User: How can a binder cover greasy patches on a largely helical surface while accommodating the charged and polar groups around them? The target is a PIN domain-containing protein from Methanobrevibacter, and the binder is a nanobody.

Target: MIFLDTSYIIGLIIKNDRYCNISNDIKSNLKNEAKITNITVLIEVLNSLNKYNFHGDVGELVKYLLSCNIFHFLTFDDYQIAINLFKYYDGGINFSDCTILESMQKHGITRIASFDSDFDKIRGIQRIGGV

Starting nanobody: QVQLQESGGGLVQAGGSLRLSCTASGRTSSIRAMGWFRQAPGKDREFVAAILWLFGVPDNAGSVKGRFTISRDNAKNTVYLQMNSLKPEDTAVYYCAALLRGSSYDPDNFDYWGQGTQVTVSS

Predicted complex (target, then binder):
Amino acid sequence: MIFLDTSYIIGLIIKNDRYCNISNDIKSNLKNEAKITNITVLIEVLNSLNKYNFHGDVGELVKYLLSCNIFHFLTFDDYQIAINLFKYYDGGINFSDCTILESMQKHGITRIASFDSDFDKIRGIQRIGGV
Amino acid sequence: QVQLQESGGGLVQAGGSLRLSCTASGRTSSIRAMGWFRQAPGKDREFVAAILWLFGVPDNAGSVKGRFTISRDNAKNTVYLQMNSLKPEDTAVYYCAALLRGSSYDPDNFDYWGQGTQVTVSS
């Protein structure tokens, strides 16, 4: 099972994004793999749409993300762990990424589709995101 | 079902060190965190330290911060508590605990407990 990060999703949906070709190659390699994402990724993707002048169907995008094998709606308890992660990494990992780490930790996930190299700082994570 | 077995307790002089171990067996793949609690006579069980299992992120109670270090060996399903600069007020029964759900280190949230190991620090 692999976690789908915001930068990977943006590469799939924004045709002129610099990661578009890489995201589509990753998507092909993930065809039969179970997928997880979370509410933070949905928020970040939707917030990015105006920035990238998105022309697609927002409703279909939301349906795509919600149709992951797991879509993690973080609870109060999940945010408490994410806050502890944020304090532990002491500015090395932003809070949005700490919520992603909590989703991964809670579901036993070590693989992430992302172009954010900050995940390389975390022991035990395999980032699928090119060079 | 998860079983927890503590070891490494004992008697030590103030300023000394001890290392506690706790080995988990059974369905350990569901463990989210492992931790240590302690209970002195006539007191409530209190949080000492815990570690998130997958990424190895520790958290310590303020009273032991800088003196106690929690660590893990995933291959052995074992958590360790290195206790340095021990004080008489550290005297307690130390319990290993496993968390499967939740994120509060309140003792009521822990699903499995060990039998406890006595730590006695003499002045």
């Amino acid at each position: 099972m692999i976690f789908l990060d915001t930068s990977y999703i943006i590469g799939l949906i924004i045709k002129n994004d610099r990661y578009c070709n890489i995201s589509n190659d990753i998507k092909s390699n993930l065809k039969n793999e179970a997928k997880i994402t979370n509410i933070t990724v949905l928020i970040e993707v939707l917030n990015s749409l105006n920035k990238y002048n998105f022309h697609g169907d927002v409703g279909e995008l939301v349906k795509y993300l919600l149709s992951c094998n797991i879509f993690h709606f973080l609870t109060f308890d999940d945010y408490q762990i994410a806050i502890n992660l944020f304090k532990y990494y002491d500015g090395g990992i932003n809070f949005s990424d700490c919520t992603i780490l909590e989703s991964m930790q809670k579901h036993g996930i070590t693989r992430i589709a992302s172009f954010d190299s900050d995940f390389d700082k975390i022991r035990g994570i395999q980032r699928i995101g090119g060079v | 079902q998860v079983q927890l077995q503590e070891s490494g307790g004992g008697l030590v002089q103030a300023g000394g060190s001890l290392r506690l171990s706790c080995t988990a067996s059974g369905r350990t793949s569901s463990i989210r965190a492992m931790g240590w609690f302690r209970q002195a006579p006539g007191k409530d069980r209190e949080f000492v330290a815990a570690i998130l299992w997958l990424f190895g992120v520790p958290d310590n109670a303020g009273s032991v911060k800088g003196r106690f270090t929690i660590s893990r060996d995933n291959a052995k399903n074992t958590v360790y508590l290195q206790m340095n600069s021990l004080k008489p007020e550290d005297t307690a029964v130390y319990y290993c605990a496993a968390l499967l759900r939740g994120s509060s280190y309140d003792p009521d949230n822990f699903d499995y407990w060990g039998q406890g190991t006595q730590v006695t620090v003499s002045s």

Expert: It has to match both shape and chemistry. Every structure and effect on binding here comes from computation, not experiment. Each mutant is compared with the parent sequence, the best nanobody so far. Numbering is sequential along each chain, not by an antibody scheme.

User: Binder Arg32 forms salt bridges with target Asp78 and Glu102. In CDR2, Leu54 touches target Thr110, Phe55 sits among target Leu101, Met104, Gln105, Ile122 and Ile125, and Pro58 meets target Tyr88. What does p.Arg32Trp/p.Leu54Gly/p.Phe55Leu/p.Pro58Lys do to the predicted strength of the complex?

Expert: It weakens it greatly. No reliable binding arrangement emerges, so the contacts cannot say which mutation is responsible.

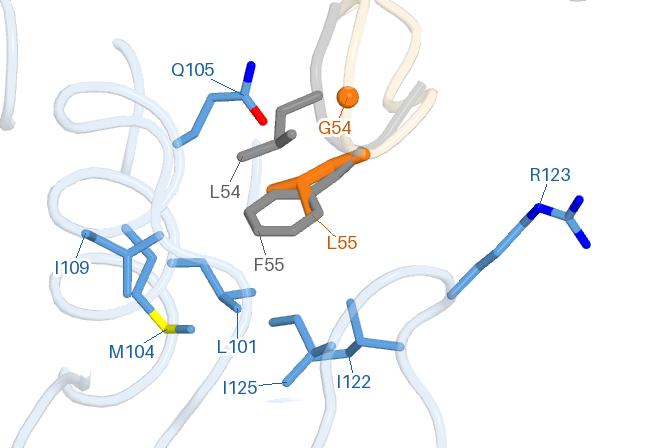
Binder p.Phe55Leu and p.Leu54Gly near target Leu101, Met104 and Ile125, with old side chains gray, new ones orange and target residues blue. In every panel, a dashed line is a polar contact in that particular model; the discussion ignores those that don't recur across predictions.

User: Arg32, in CDR1, also touches target Gln105 and Lys106. Up, down, or flat: predicted binding after p.Arg32Val alone?

Expert: Flat, so the parent sequence stays. Valine only grazes those two residues and loses the salt bridges, while binder Ser103 gains a hydrogen bond to target Glu102. The bridges appear dispensable, perhaps because CDR3 compensates.

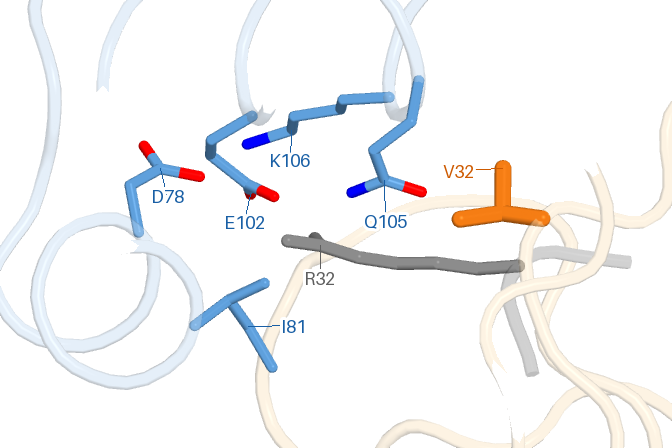
Binder p.Arg32Val near target Asp78, Glu102, Gln105 and Lys106.

User: CDR2's Asp59 rests on target Asn84, and CDR3's Tyr105 grazes target Ile81. For p.Asp59Phe/p.Tyr105Phe, which way does modelled binding move?

Expert: Upward, and both mutations carry forward. Phe59 lies against target Asn84 and Leu85, and Phe105 against target Ile81. Nonpolar rings plausibly suit this greasy helix face, though neither can take sole credit.

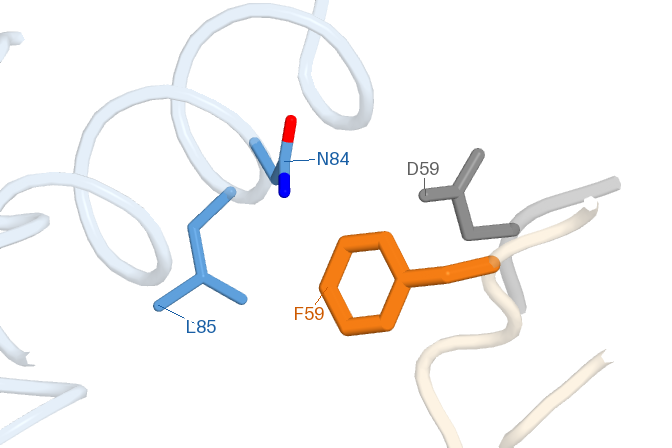
Binder p.Asp59Phe near target Asn84 and Leu85.

User: Binder Phe55 occupies the hydrophobic pocket around target Leu101, and Phe105 covers target Ile81. Is p.Phe55Ala/p.Phe105Pro predicted to outperform the parent sequence?

Expert: No, it falls far short, with no dependable placement on the target. Removing both rings probably sacrifices buried surface, and proline may also distort CDR3.

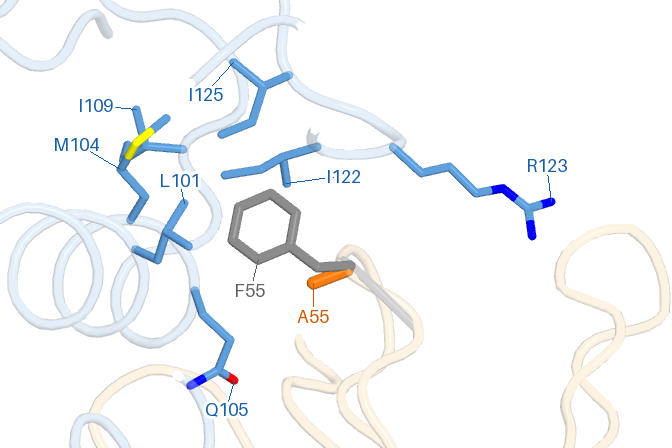
Binder p.Phe55Ala, laid onto the parent's pose, near target Leu101, Met104 and Ile125.

User: Binder Phe59 touches target Asn84 and Leu85, and CDR3's Ser104 touches target Asp77. What does p.Phe59Asp/p.Ser104Asn do to the complex's computed strength?

Expert: It weakens it. Asp59 only brushes target Asn84, and Asn104 finds no lasting partner. This fits a preference for a nonpolar ring at position 59, although either mutation could contribute.

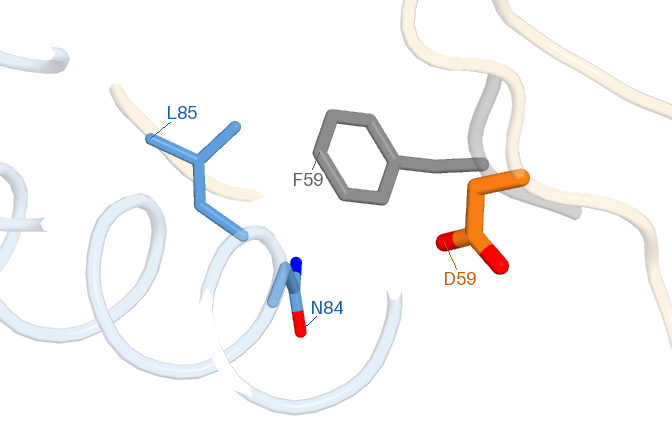
Binder p.Phe59Asp near target Asn84 and Leu85.

User: Binder Leu54 lies against target loop residues Gly108 and Thr110, and Phe105 against target Ile81. Up, down, or flat: expected binding after p.Leu54Phe/p.Phe105Trp?

Expert: Down. The new contacts are uncertain, but both side chains grow, so crowding is one possible cause.

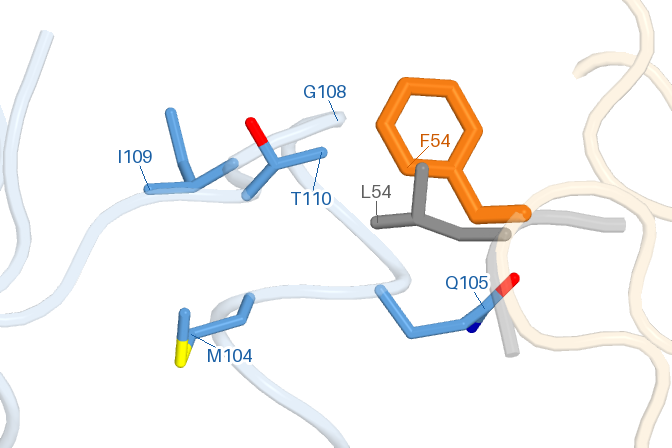
Binder p.Leu54Phe near target Gln105, Gly108 and Thr110.

User: CDR2's Leu52 now touches target Gln105, beside the pocket holding binder Phe55. For p.Leu52Ile/p.Phe55Gln, indicate the direction of any predicted change in binding.

Expert: Downward. Ile52 keeps that contact, while Gln55 trades the ring's packing for a hydrogen bond to the backbone of target Leu101. That bond probably cannot repay the lost hydrophobic burial, though the isoleucine may also matter.

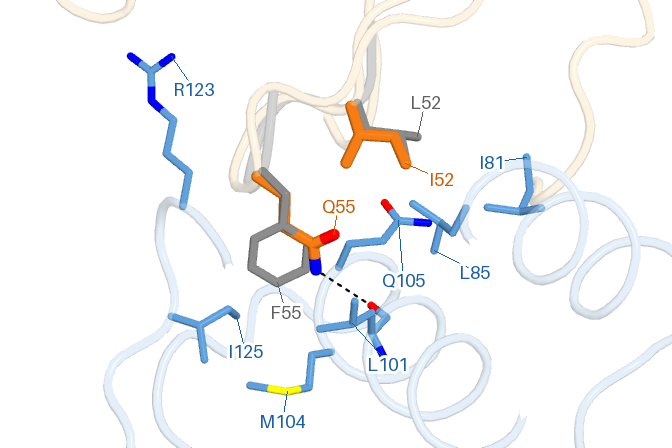
Binder p.Phe55Gln and p.Leu52Ile near target Ile81, Leu101 and Gln105.

User: Binder Leu52 touches target Gln105, while CDR3's Arg101, Asp106 and Phe110 have no stable target partners. Is p.Leu52Tyr/p.Arg101Tyr/p.Asp106Arg/p.Phe110Tyr expected to outperform the parent sequence?

Expert: Yes, by a wide margin, and it becomes the parent sequence. Tyr52 spans target Ile81 and Gln105. Tyr101 lies against target Lys106 and His107, hydrogen-bonding to the latter. Arg106 forms a salt bridge with target Asp77, while Tyr110 stays unengaged. Broader packing and complementary charge probably help, but their shares cannot be separated.

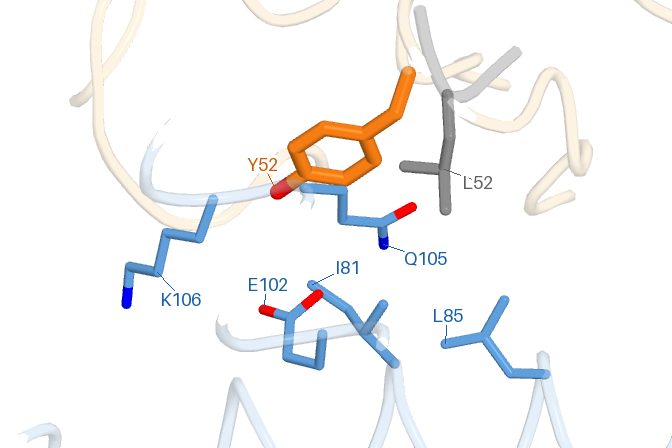
Binder p.Leu52Tyr near target Ile81, Leu85 and Gln105.

User: Binder Pro58 touches target Tyr88 and now makes a backbone hydrogen bond to target Asn84; binder Tyr101 meets target Lys106 and His107. What does p.Pro58Leu/p.Tyr101Asp do to predicted affinity?

Expert: It lowers it sharply, leaving no trustworthy pose. Losing proline may loosen CDR2, and aspartate cannot reproduce a ring's packing, even with a lysine nearby.

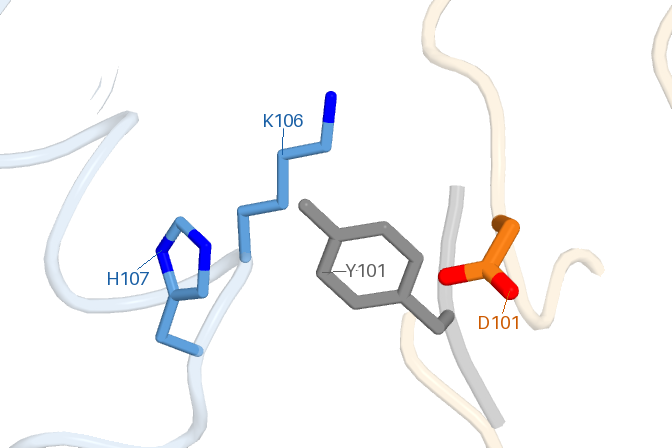
Binder p.Tyr101Asp near target Lys106 and His107.

User: Binder Arg32 now rests on target His107 and Gly108, and Phe55 remains in its pocket. Up, down, or flat: modelled binding after p.Arg32Leu/p.Phe55Tyr?

Expert: Far down, with the geometry unresolved. Burying a hydroxyl may be costly. However, valine was tolerated at position 32 when arginine had different contacts, so leucine cannot be assumed harmless.

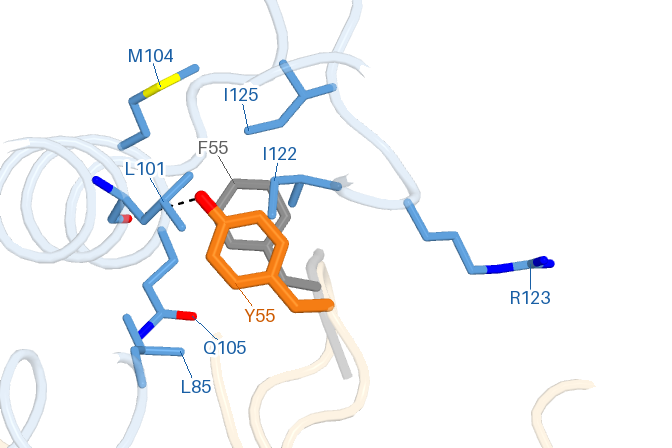
Binder p.Phe55Tyr near target Leu101, Met104, Ile122 and Ile125.

User: Binder Tyr52 spans target Ile81 and Gln105. For p.Tyr52Gly, which way does computed binding go?

Expert: Steeply downward. Glycine hardly reaches target Gln105 and loses Ile81. This single mutation shows that the tyrosine matters in the model, probably by filling space between the target's helices.

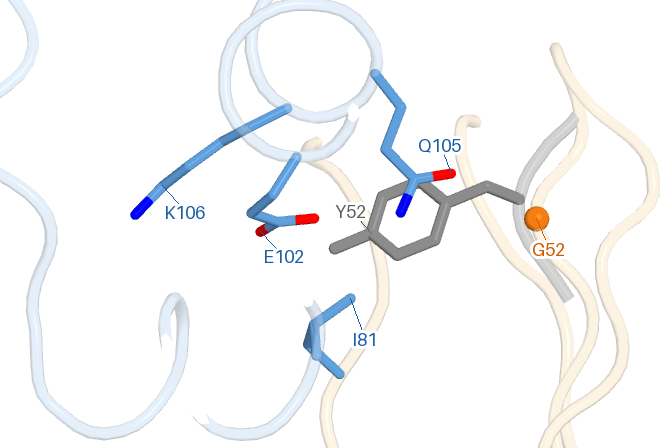
Binder p.Tyr52Gly near target Ile81 and Gln105.

User: CDR2's Val57 nestles against target Leu85, Tyr88 and Tyr89. In CDR3, Tyr101 meets target Lys106 and His107, Ser103 hydrogen-bonds to target Asp77, and Phe105 covers target Asp77, Gln80 and Ile81. Is p.Val57Leu/p.Tyr101His/p.Ser103His/p.Phe105Gln predicted to beat the parent sequence?

Expert: No, it does far worse and cannot be placed reliably. Disturbing several packed positions together may be too much, but no individual cause is identifiable.

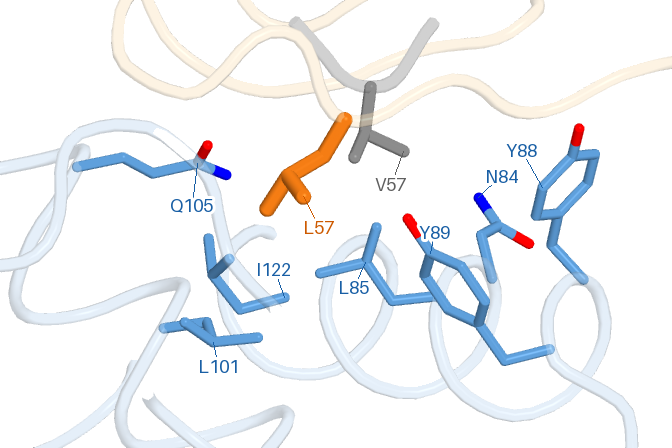
Binder p.Val57Leu near target Leu85, Tyr88 and Tyr89.

User: CDR2's Trp53 makes no consistent contact with the target. What does p.Trp53Leu do to the predicted strength of the complex?

Expert: It strengthens it, and the mutation is kept. Leucine has no steady partner either, and binder Ser103 loses its hydrogen bond to target Asp77, so contacts do not explain the gain. A smaller residue might let the loop settle better.

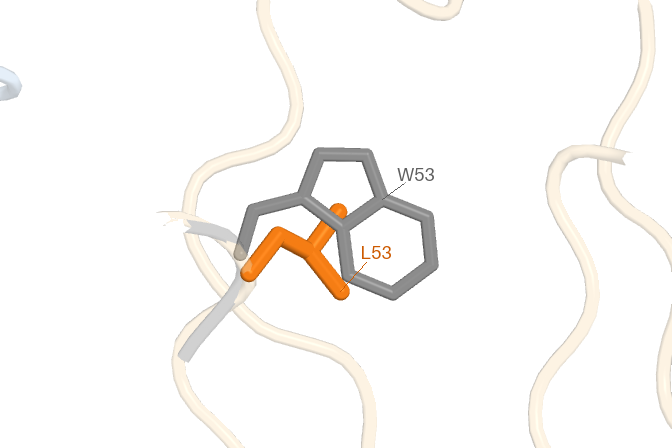
Binder p.Trp53Leu, with no target residue close enough to draw.

User: Binder Pro58 meets target Asn84 and Tyr88. In CDR3, Ser104 grazes target Ile81, Phe105 covers that same residue, and Arg106 pairs with target Asp77. Up, down, or flat: expected binding after p.Pro58Lys/p.Ser104Gly/p.Phe105Pro/p.Arg106Leu?

Expert: Far down, without a credible pose. The mutant removes a ring and a salt-bridging charge, and adjacent glycine and proline could reshape CDR3.

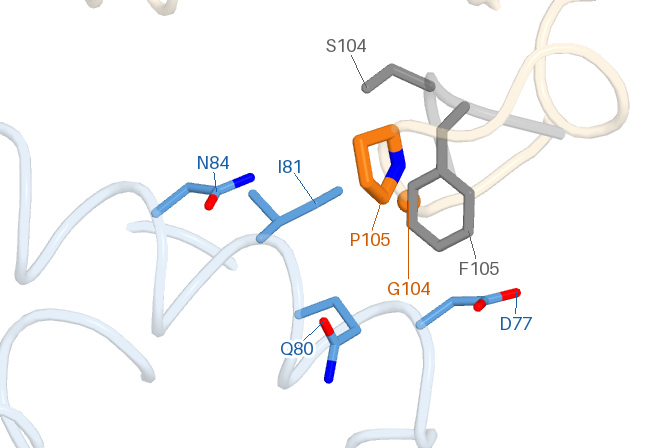
Binder p.Phe105Pro and p.Ser104Gly near target Asp77, Gln80 and Ile81.

User: Binder Arg32 touches target His107 and Gly108, and CDR3's Gly102 brushes target Lys106. For p.Arg32His/p.Gly102Asp, what is the direction of any modelled change in binding?

Expert: Strongly downward, and the new contacts are unclear. Aspartate might strain a turn that needs glycine or repel nearby target acids, though histidine could also be responsible.

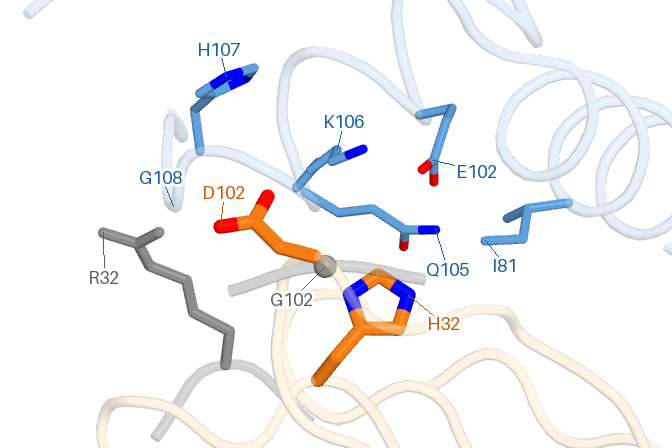
Binder p.Arg32His and p.Gly102Asp near target Glu102, Lys106 and His107.

User: Binder Phe55 still contacts target Leu101, Met104, Gln105, Ile122 and Ile125. Is p.Phe55His predicted to outperform the parent sequence?

Expert: No, it underperforms badly. Histidine keeps target Leu101 and Gln105, hydrogen-bonding to the latter, but loses the others. Binder Arg72 also comes near the like-charged target Arg123. The smaller, more polar ring apparently fills the pocket poorly, consistent with the decline in every mutant that replaces Phe55.

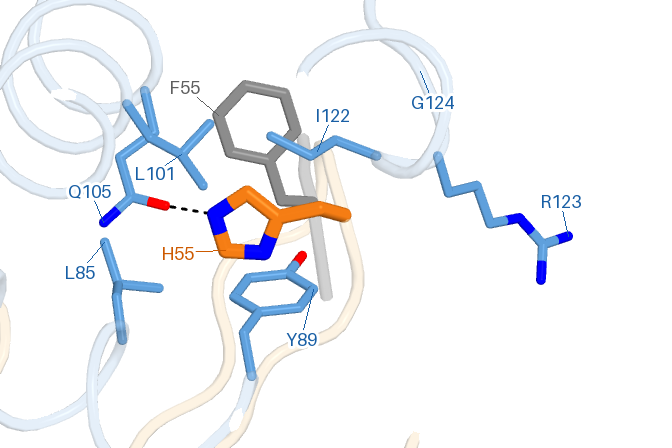
Binder p.Phe55His near target Leu101, Gln105 and Ile122.

User: Which design is best overall?

Expert: The one carrying p.Leu52Tyr/p.Trp53Leu/p.Asp59Phe/p.Arg101Tyr/p.Tyr105Phe/p.Asp106Arg/p.Phe110Tyr. Its predicted binding is far better than the starting nanobody's, and its interface is confidently modelled.

Final nanobody: QVQLQESGGGLVQAGGSLRLSCTASGRTSSIRAMGWFRQAPGKDREFVAAIYLLFGVPFNAGSVKGRFTISRDNAKNTVYLQMNSLKPEDTAVYYCAALLYGSSFRPDNYDYWGQGTQVTVSS

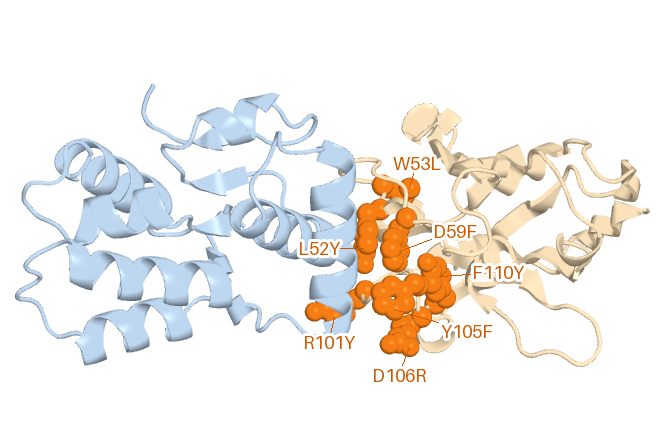
The final complex, with the target pale blue, the binder pale orange and side chains that differ from the start as orange spheres.

User: What does this target want from a binder?

Expert: The predictions favor an aromatic, largely nonpolar CDR2. The clearest evidence supports binder Phe55 in the pocket around target Leu101 and Ile125, and binder Tyr52 across target Ile81 and Gln105. Leucine is preferred over tryptophan at binder position 53, apparently indirectly.

Combined mutations give less certain support to binder Phe59 at target Asn84, Phe105 at target Ile81, Tyr101 at target His107, and positively charged Arg106 at target Asp77. They also suggest keeping the binder's compact Val57 and Pro58 against target Tyr88.

The predictions disfavor smaller or more polar residues at binder position 55, even when a hydrogen bond is gained, and removal of the side chain at 52. More tentatively, they argue against enlarging positions 54 and 105 together, proline at 105, and acids at 101 or 102.